A nanobody against a MarR family regulator

The binder covers a mostly helical surface of a MarR family winged helix-turn-helix transcriptional regulator from Lactobacillaceae. The patch mixes hydrophobic side chains with many asparagines and glutamines, and extends onto adjoining loops. All structures and binding outcomes here are computed, and no design has been made or measured.

Target sequence: MDEILLSLNDVSKKHQLRILHNTKANGLTIAEWNLLNQIINGNNTQDKISMQTGLDISTLSRQLKRLVEKSMIIKKAIGHDKRQLVYTATNKGQQSFENIELLNKDLDGKIFNQWSDEEKQVIQKLILRLNNSLSQI

Starting nanobody: QVQLVESGGGLVQAGGTLKLSCAASGSISLGKTMAWYRQAPGKQRELVASISSSGKTEYADSVKGRFTISKDNAENTLYLRMNSLKPEDTAVYYCKAMHQYGELWKDYWGQGTQVTVSS

In silico complex, binder last:
Amino acid sequence: MDEILLSLNDVSKKHQLRILHNTKANGLTIAEWNLLNQIINGNNTQDKISMQTGLDISTLSRQLKRLVEKSMIIKKAIGHDKRQLVYTATNKGQQSFENIELLNKDLDGKIFNQWSDEEKQVIQKLILRLNNSLSQI
Amino acid sequence: QVQLVESGGGLVQAGGTLKLSCAASGSISLGKTMAWYRQAPGKQRELVASISSSGKTEYADSVKGRFTISKDNAENTLYLRMNSLKPEDTAVYYCKAMHQYGELWKDYWGQGTQVTVSS
């Protein structure tokens, strides 16, 4: 296997561990963080979240239950017959989400602190070229 | 870097039609899921319509039968055709692209375009 591809794999794993550290420091898995983001941005029912993410209802139900148990979201029955469940972020959930966003933004800044804009543009172009080469197989 | 720019908003009378456009630019194609959201004053942003990479469409109940989402992959553009507009459709409309990088999801949002429906 080409050393470029091996190095890409290692860099990707290191970055993902840093993201995981930031989400865990705020009581969330990456999957839970993704769902909390959906709810904060207006996808407040299982159907809306499933439509956006492609996750099946059984997976969503399990993950939403965990978010409720962690007090990150609340659920309310609405509609005339109370058959529709709506999810809303709690203050804790909103704050946890914002903290993770700040930590990840700070991480990005630290990673690229000594990079020029030109260097960032070059690596972006090369990564896209690599992705295209992989997709043409 | 992905950038999304909405256009086509404006003032229209109830019963009218508007077509919104969202041009995607940058080094990455349209995302895994493209969507239109709207936010009325004092309300939370809500999903209006979405379209998957395979072309599967979904709509909020409040707009079914009136709105049509579509995309043009060659022009890297997302559309929302809005027919039979009502005053309650008045909102800022946002284009969203969701990209998936392994376990990491990244949402890209446009700046929004105002739609005002007068009675």

Numbering is sequential along each chain rather than by an antibody scheme, and every change is in the binder. At the start, its CDR3 loop lies against target Gln16, Ile30, Asn34, Asn37, Thr53 and Leu55, while CDR1, CDR2 and the framework reach Asn41, Asn43, Lys48, Met51 and Gln52.

Trial 1 makes I28L+W105Q, and the design is predicted to bind better. In CDR1, Ile28 only grazes target Leu128, whereas Leu28 packs against Asn131 and Asn132. In CDR3, Gln105 keeps the tryptophan's packing on target Asn34 and Thr53, gives up Leu55, and adds hydrogen bonds involving its own backbone and Asn34, and the backbone of Thr53. Either change could supply the gain, and both enter the running best.

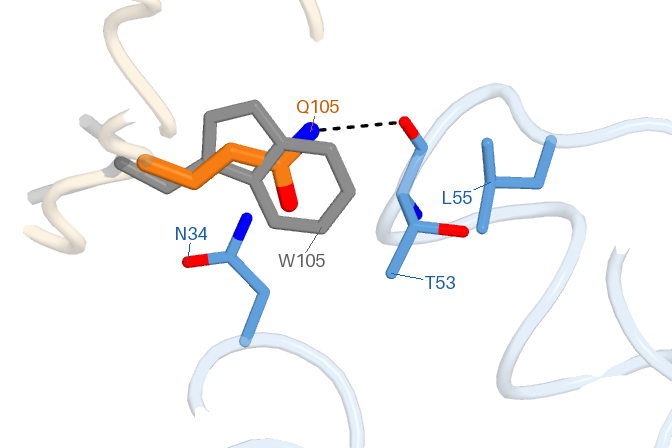
W105Q beside target Asn34, Thr53 and Leu55, with the old side chain gray, the new one orange and target residues blue. Throughout, dashed lines are the polar contacts of just the one model drawn; the text goes by what most predictions agree on, which may be fewer bonds.

Trial 2, G31F+L104Y, leaves predicted binding about the same. CDR1 position 31 makes no lasting contact with either residue. In CDR3, Tyr104 keeps the leucine's packing on target Ile19, Ile30 and Trp33 and adds a hydrogen bond to the target's Asn104. Binder Tyr101 gains contacts, but binder Lys96 loses its bonds to target Gln38 and Gln52, so the effects may cancel. Neither change is kept.

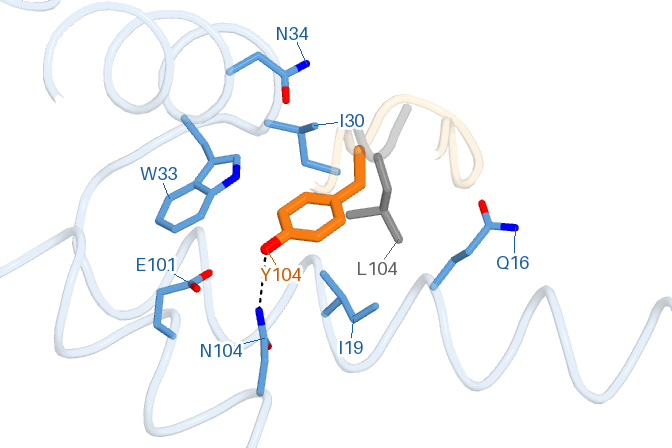
L104Y among target Ile19, Ile30, Trp33 and Asn104.

Trial 3 combines L28Y+K96G+E103D and is predicted to bind far worse. The variant has no reliable placement on the target, so its contacts cannot explain the result. Removing the side chain of CDR3 Lys96 necessarily forfeits its bonds to target Gln38 and Gln52, but the larger residue at 28 or the shorter one at 103 could also matter. The running best stands.

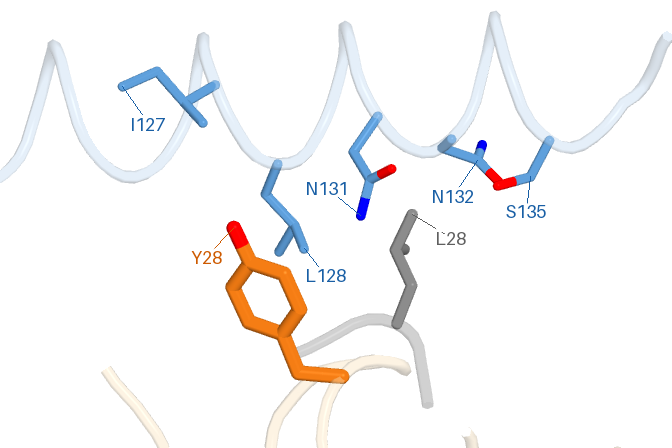
L28Y laid onto the earlier design's pose, near target Leu128, Asn131 and Asn132.

With E58G+L104Y+Q105F, trial 4 is predicted to bind better. Tyr104 again packs on target Ile19, Ile30 and Trp33, but now hydrogen-bonds to Thr23 and the backbone of Ile19 and Leu20. Phe105 trades the bond to the target's Thr53 backbone for packing on Leu55, while CDR2 Gly58 largely lets go of Met51. A ring with a polar tip plausibly suits the site around binder position 104, though trial 2 shows that tyrosine there guarantees no gain. All three changes carry forward.

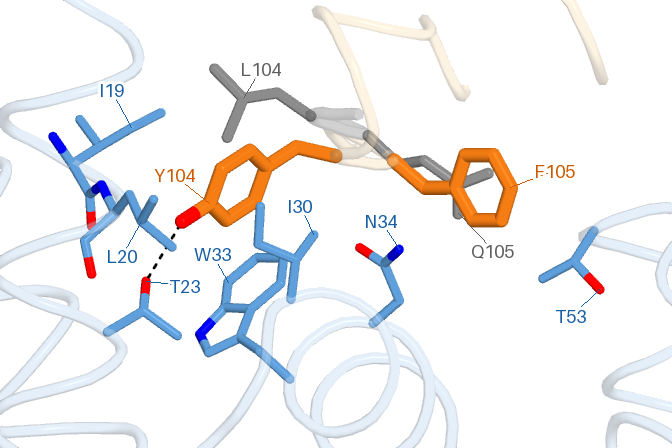
L104Y+Q105F against target Ile19, Leu20, Thr23, Ile30, Trp33, Asn34 and Thr53.

Trial 5 tries Y101W+F105Y, which is predicted to bind far worse. In CDR3, Tyr101 hydrogen-bonds to target His15 and packs on His15, Gln16 and Ile19; tryptophan loses the bond and the Gln16 contact. Tyr105 no longer packs on target Leu55. Both rings may fit less well when enlarged, and the pair is dropped.

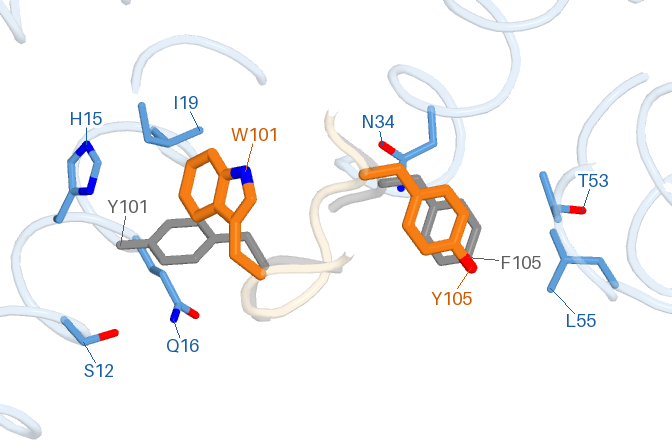
Y101W+F105Y with target His15, Gln16, Ile19, Asn34, Thr53 and Leu55.

In trial 6, L28I+Y101F+F105M is predicted to bind worse and is set aside. Position 28 now has no stable contact with either residue. Phe101, lacking the hydroxyl, loses target His15 and Ile19 and only brushes Gln16, which suggests that the hydrogen bond helps seat the ring. Met105 retains target Asn34 and Thr53 but not Leu55.

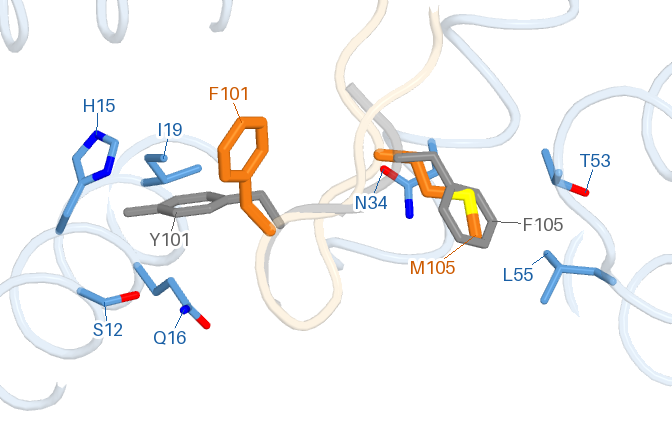
Y101F+F105M near target His15, Gln16, Ile19, Asn34, Thr53 and Leu55.

Trial 7 introduces T33D+S50D, and the result is predicted to bind far worse. CDR1 Thr33 packs on target Gln52 and bonds to its backbone; aspartate does neither. CDR2 Asp50 bonds to Gln52 where serine packed on Met51, but binder Met98 loses its packing. Two carboxylates may be costly to strip of water at this uncharged spot. Neither is retained.

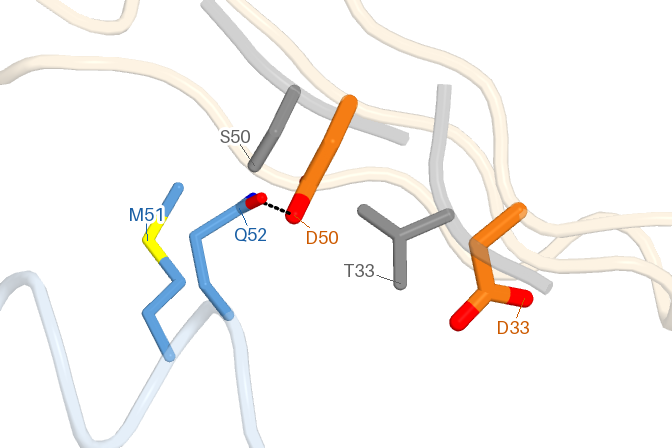
T33D+S50D beside target Met51 and Gln52.

Trial 8, S50A+K96R, is also predicted to bind far worse, leaving the running best in place. Ala50 makes only glancing contact with target Met51 and Gln52, and Arg96 bonds to Gln38 instead of Gln52. Further off, binder Tyr104 loses its bonds to the target backbone. Even these conservative changes seem to shift how the nanobody sits.

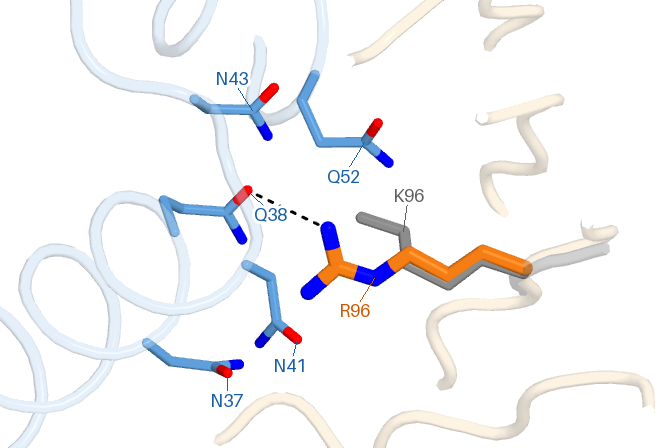
K96R near target Asn37, Gln38, Asn41 and Gln52.

For trial 9, Y101H+Y104K, the design is predicted to bind far worse and is discarded. No dependable pose emerges, so there are no new contacts to compare. Both tyrosines cover target Ile19, and a smaller polar ring and a charged chain are probably poor substitutes on that hydrophobic surface.

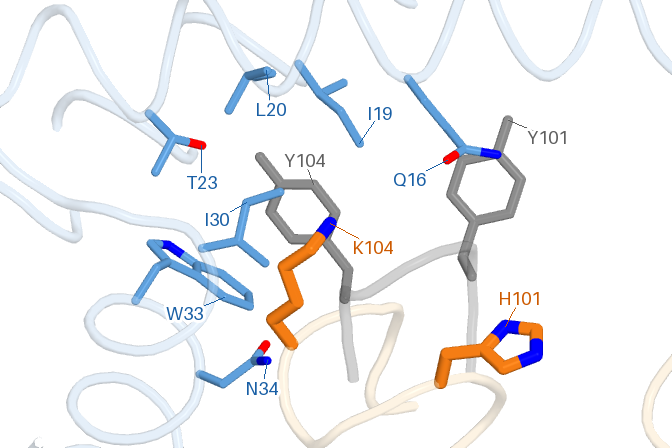
Y101H+Y104K laid onto the earlier design's pose, by target Gln16, Ile19, Ile30 and Trp33.

Trial 10 makes Y59F+G102V and is predicted to bind far worse. Before and after, CDR2 position 59 merely skims target Met51 and CDR3 position 102 skims Gln16, so direct contacts explain little. Neighbouring Tyr101 loses its bond to target His15, perhaps because branched valine restricts a loop shape that glycine allows. The changes are left behind.

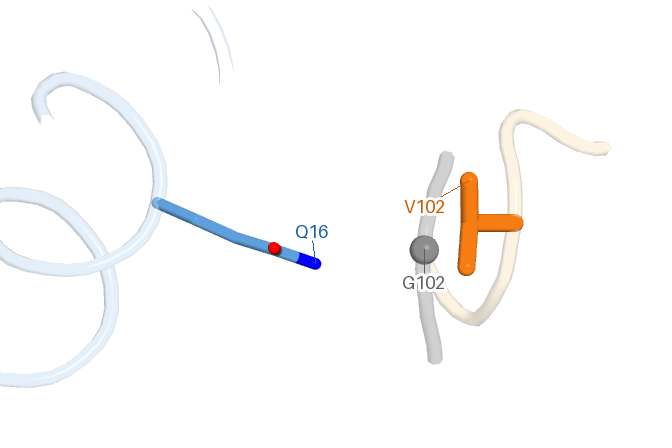
G102V next to target Gln16.

Trial 11 brings K96N+K106F, and this design is predicted to bind better. In CDR3, Lys106 hardly reaches target Trp33, while phenylalanine packs on both Trp33 and Ile19, plausibly extending the hydrophobic cover that Tyr104 provides. Asn96 gives up the bond to target Gln52. Binder Asp107 exchanges target Gln38 for Asn41, and framework Arg45 bonds to the Asn41 backbone. The new packing is a likely contributor, though it is not tested alone. This becomes the running best.

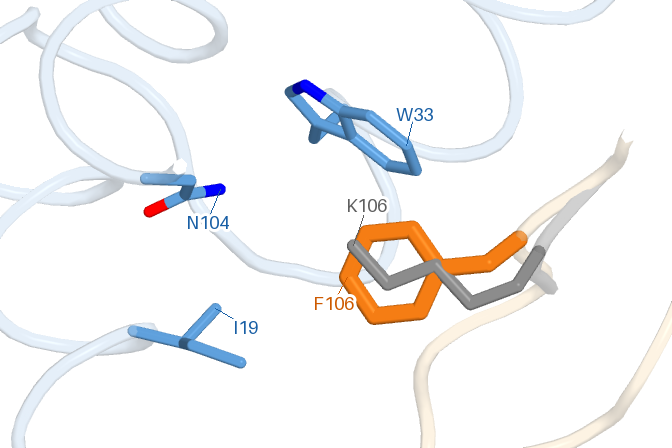
K106F with target Ile19, Trp33 and Asn104.

In trial 12, T33V+S50L+Y104W is predicted to bind worse. Val33 resembles threonine in shape but has no hydroxyl, and loses the bond to the target's Gln52 backbone. Leu50 replaces the bond that serine now makes to Gln52 with packing on Met51 and Gln52. Trp104 covers the hydrophobic patch without the tyrosine's hydrogen bonds. Extra packing apparently does not repay the lost polar contacts, and nothing is kept.

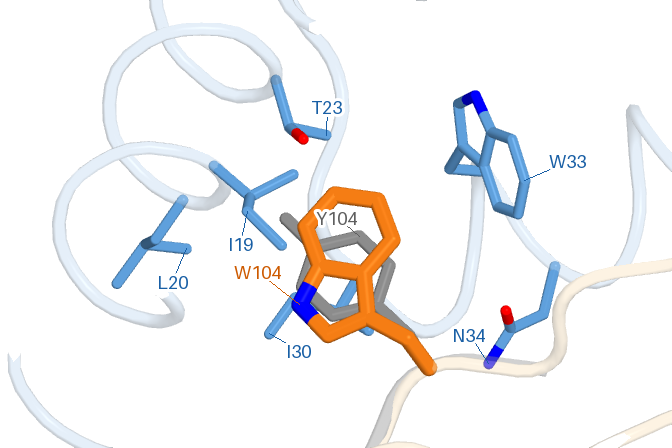
Y104W among target Ile19, Leu20, Thr23, Ile30 and Trp33.

Trial 13, M98L+Y104L+F105E, is predicted to bind worse and is not adopted. CDR3 Leu98 loosens the methionine's hold on target Gln52, and Leu104 packs but cannot make the hydroxyl's bonds. Glu105 keeps target Asn34 while losing Thr53 and the backbone bond that Phe105 now makes to Asn37. Binder Phe106 also comes away from target Ile19 and Trp33, suggesting that neighbouring CDR3 residues position one another.

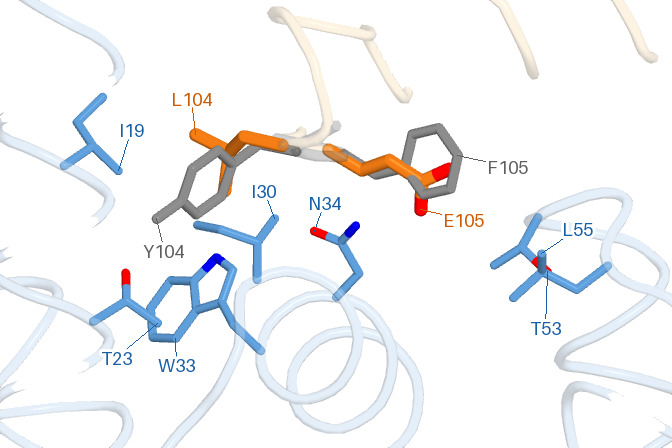
Y104L+F105E against target Ile19, Thr23, Ile30, Trp33, Asn34 and Thr53.

With K32Q+Y104L, trial 14 is predicted to bind far worse. Leu104 again lacks the bonds to target Ile19, Leu20 and Thr23. CDR1 Lys32 has only a faint contact with target Thr53, and glutamine has no steady one, yet binder Ser27, Thr33 and Glu103 all lose packing. The contacts do not show why the drop exceeds that of trial 13. The running best is unchanged.

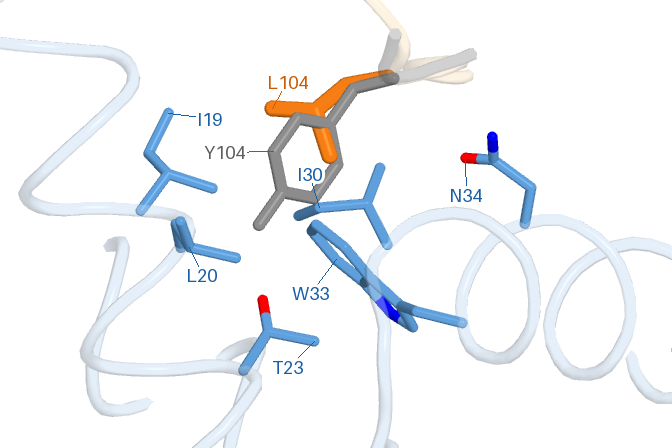
Y104L beside target Ile19, Leu20, Thr23, Ile30 and Trp33.

Trial 15 makes G26Q+N96Q+D107A, which is predicted to bind far worse and is dropped. Gln26 and Gln96 only graze target Leu128 and Gln52, respectively. At the end of CDR3, Ala107 loses the aspartate's bonds to target Asn37 and Asn41, and binder Arg45 also lets go of the Asn41 backbone. A carboxylate accepts hydrogen bonds well from amides, so its removal is the likeliest cause.

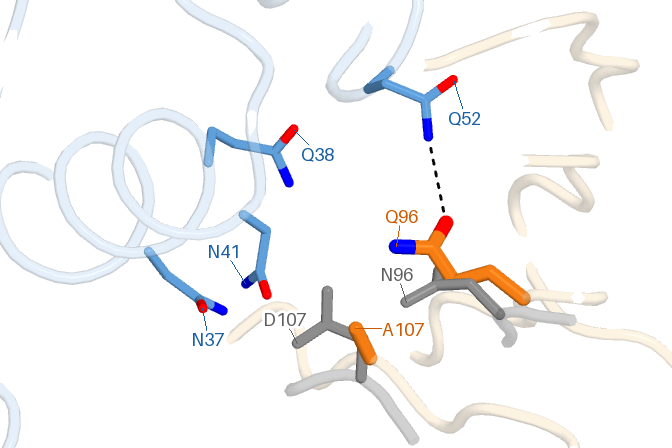
N96Q+D107A near target Asn37, Gln38, Asn41 and Gln52.

The overall best is the design from trial 11, carrying I28L+E58G+K96N+L104Y+W105F+K106F relative to the start. It is predicted to bind far better than the starting nanobody, with a confidently modelled interface.

Final sequence: QVQLVESGGGLVQAGGTLKLSCAASGSLSLGKTMAWYRQAPGKQRELVASISSSGKTGYADSVKGRFTISKDNAENTLYLRMNSLKPEDTAVYYCNAMHQYGEYFFDYWGQGTQVTVSS

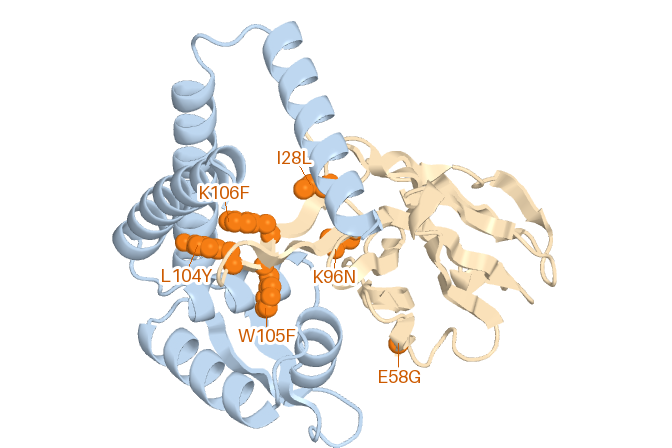
The final complex, with the target pale blue, the binder pale orange and side chains that differ from the start as orange spheres.

Every trial combines changes, so preferences at single positions are inferred. The predictions favor an aromatic CDR3 over the target's Ile19, Ile30 and Trp33. Binder position 104 suits tyrosine, whose hydroxyl can reach Thr23 and the nearby backbone, with phenylalanine at 106 adding cover. Tyrosine at 101 pairs packing with a bond to target His15, and phenylalanine at 105 rests on Asn34 and Thr53.

Around the target's amides, the predictions favor well-placed polar groups: binder Asp107 for Asn37 and Asn41, and small hydroxyl side chains at 33 and 50 for Gln52, with Met98 packing alongside. Framework Tyr37, Arg45, Leu47 and Trp109 complete this side. They disfavor designs that replace either CDR3 tyrosine, put charge at 104 or 105, crowd Gly102, remove the carboxylate at 107, or turn 33 and 50 acidic or purely hydrophobic.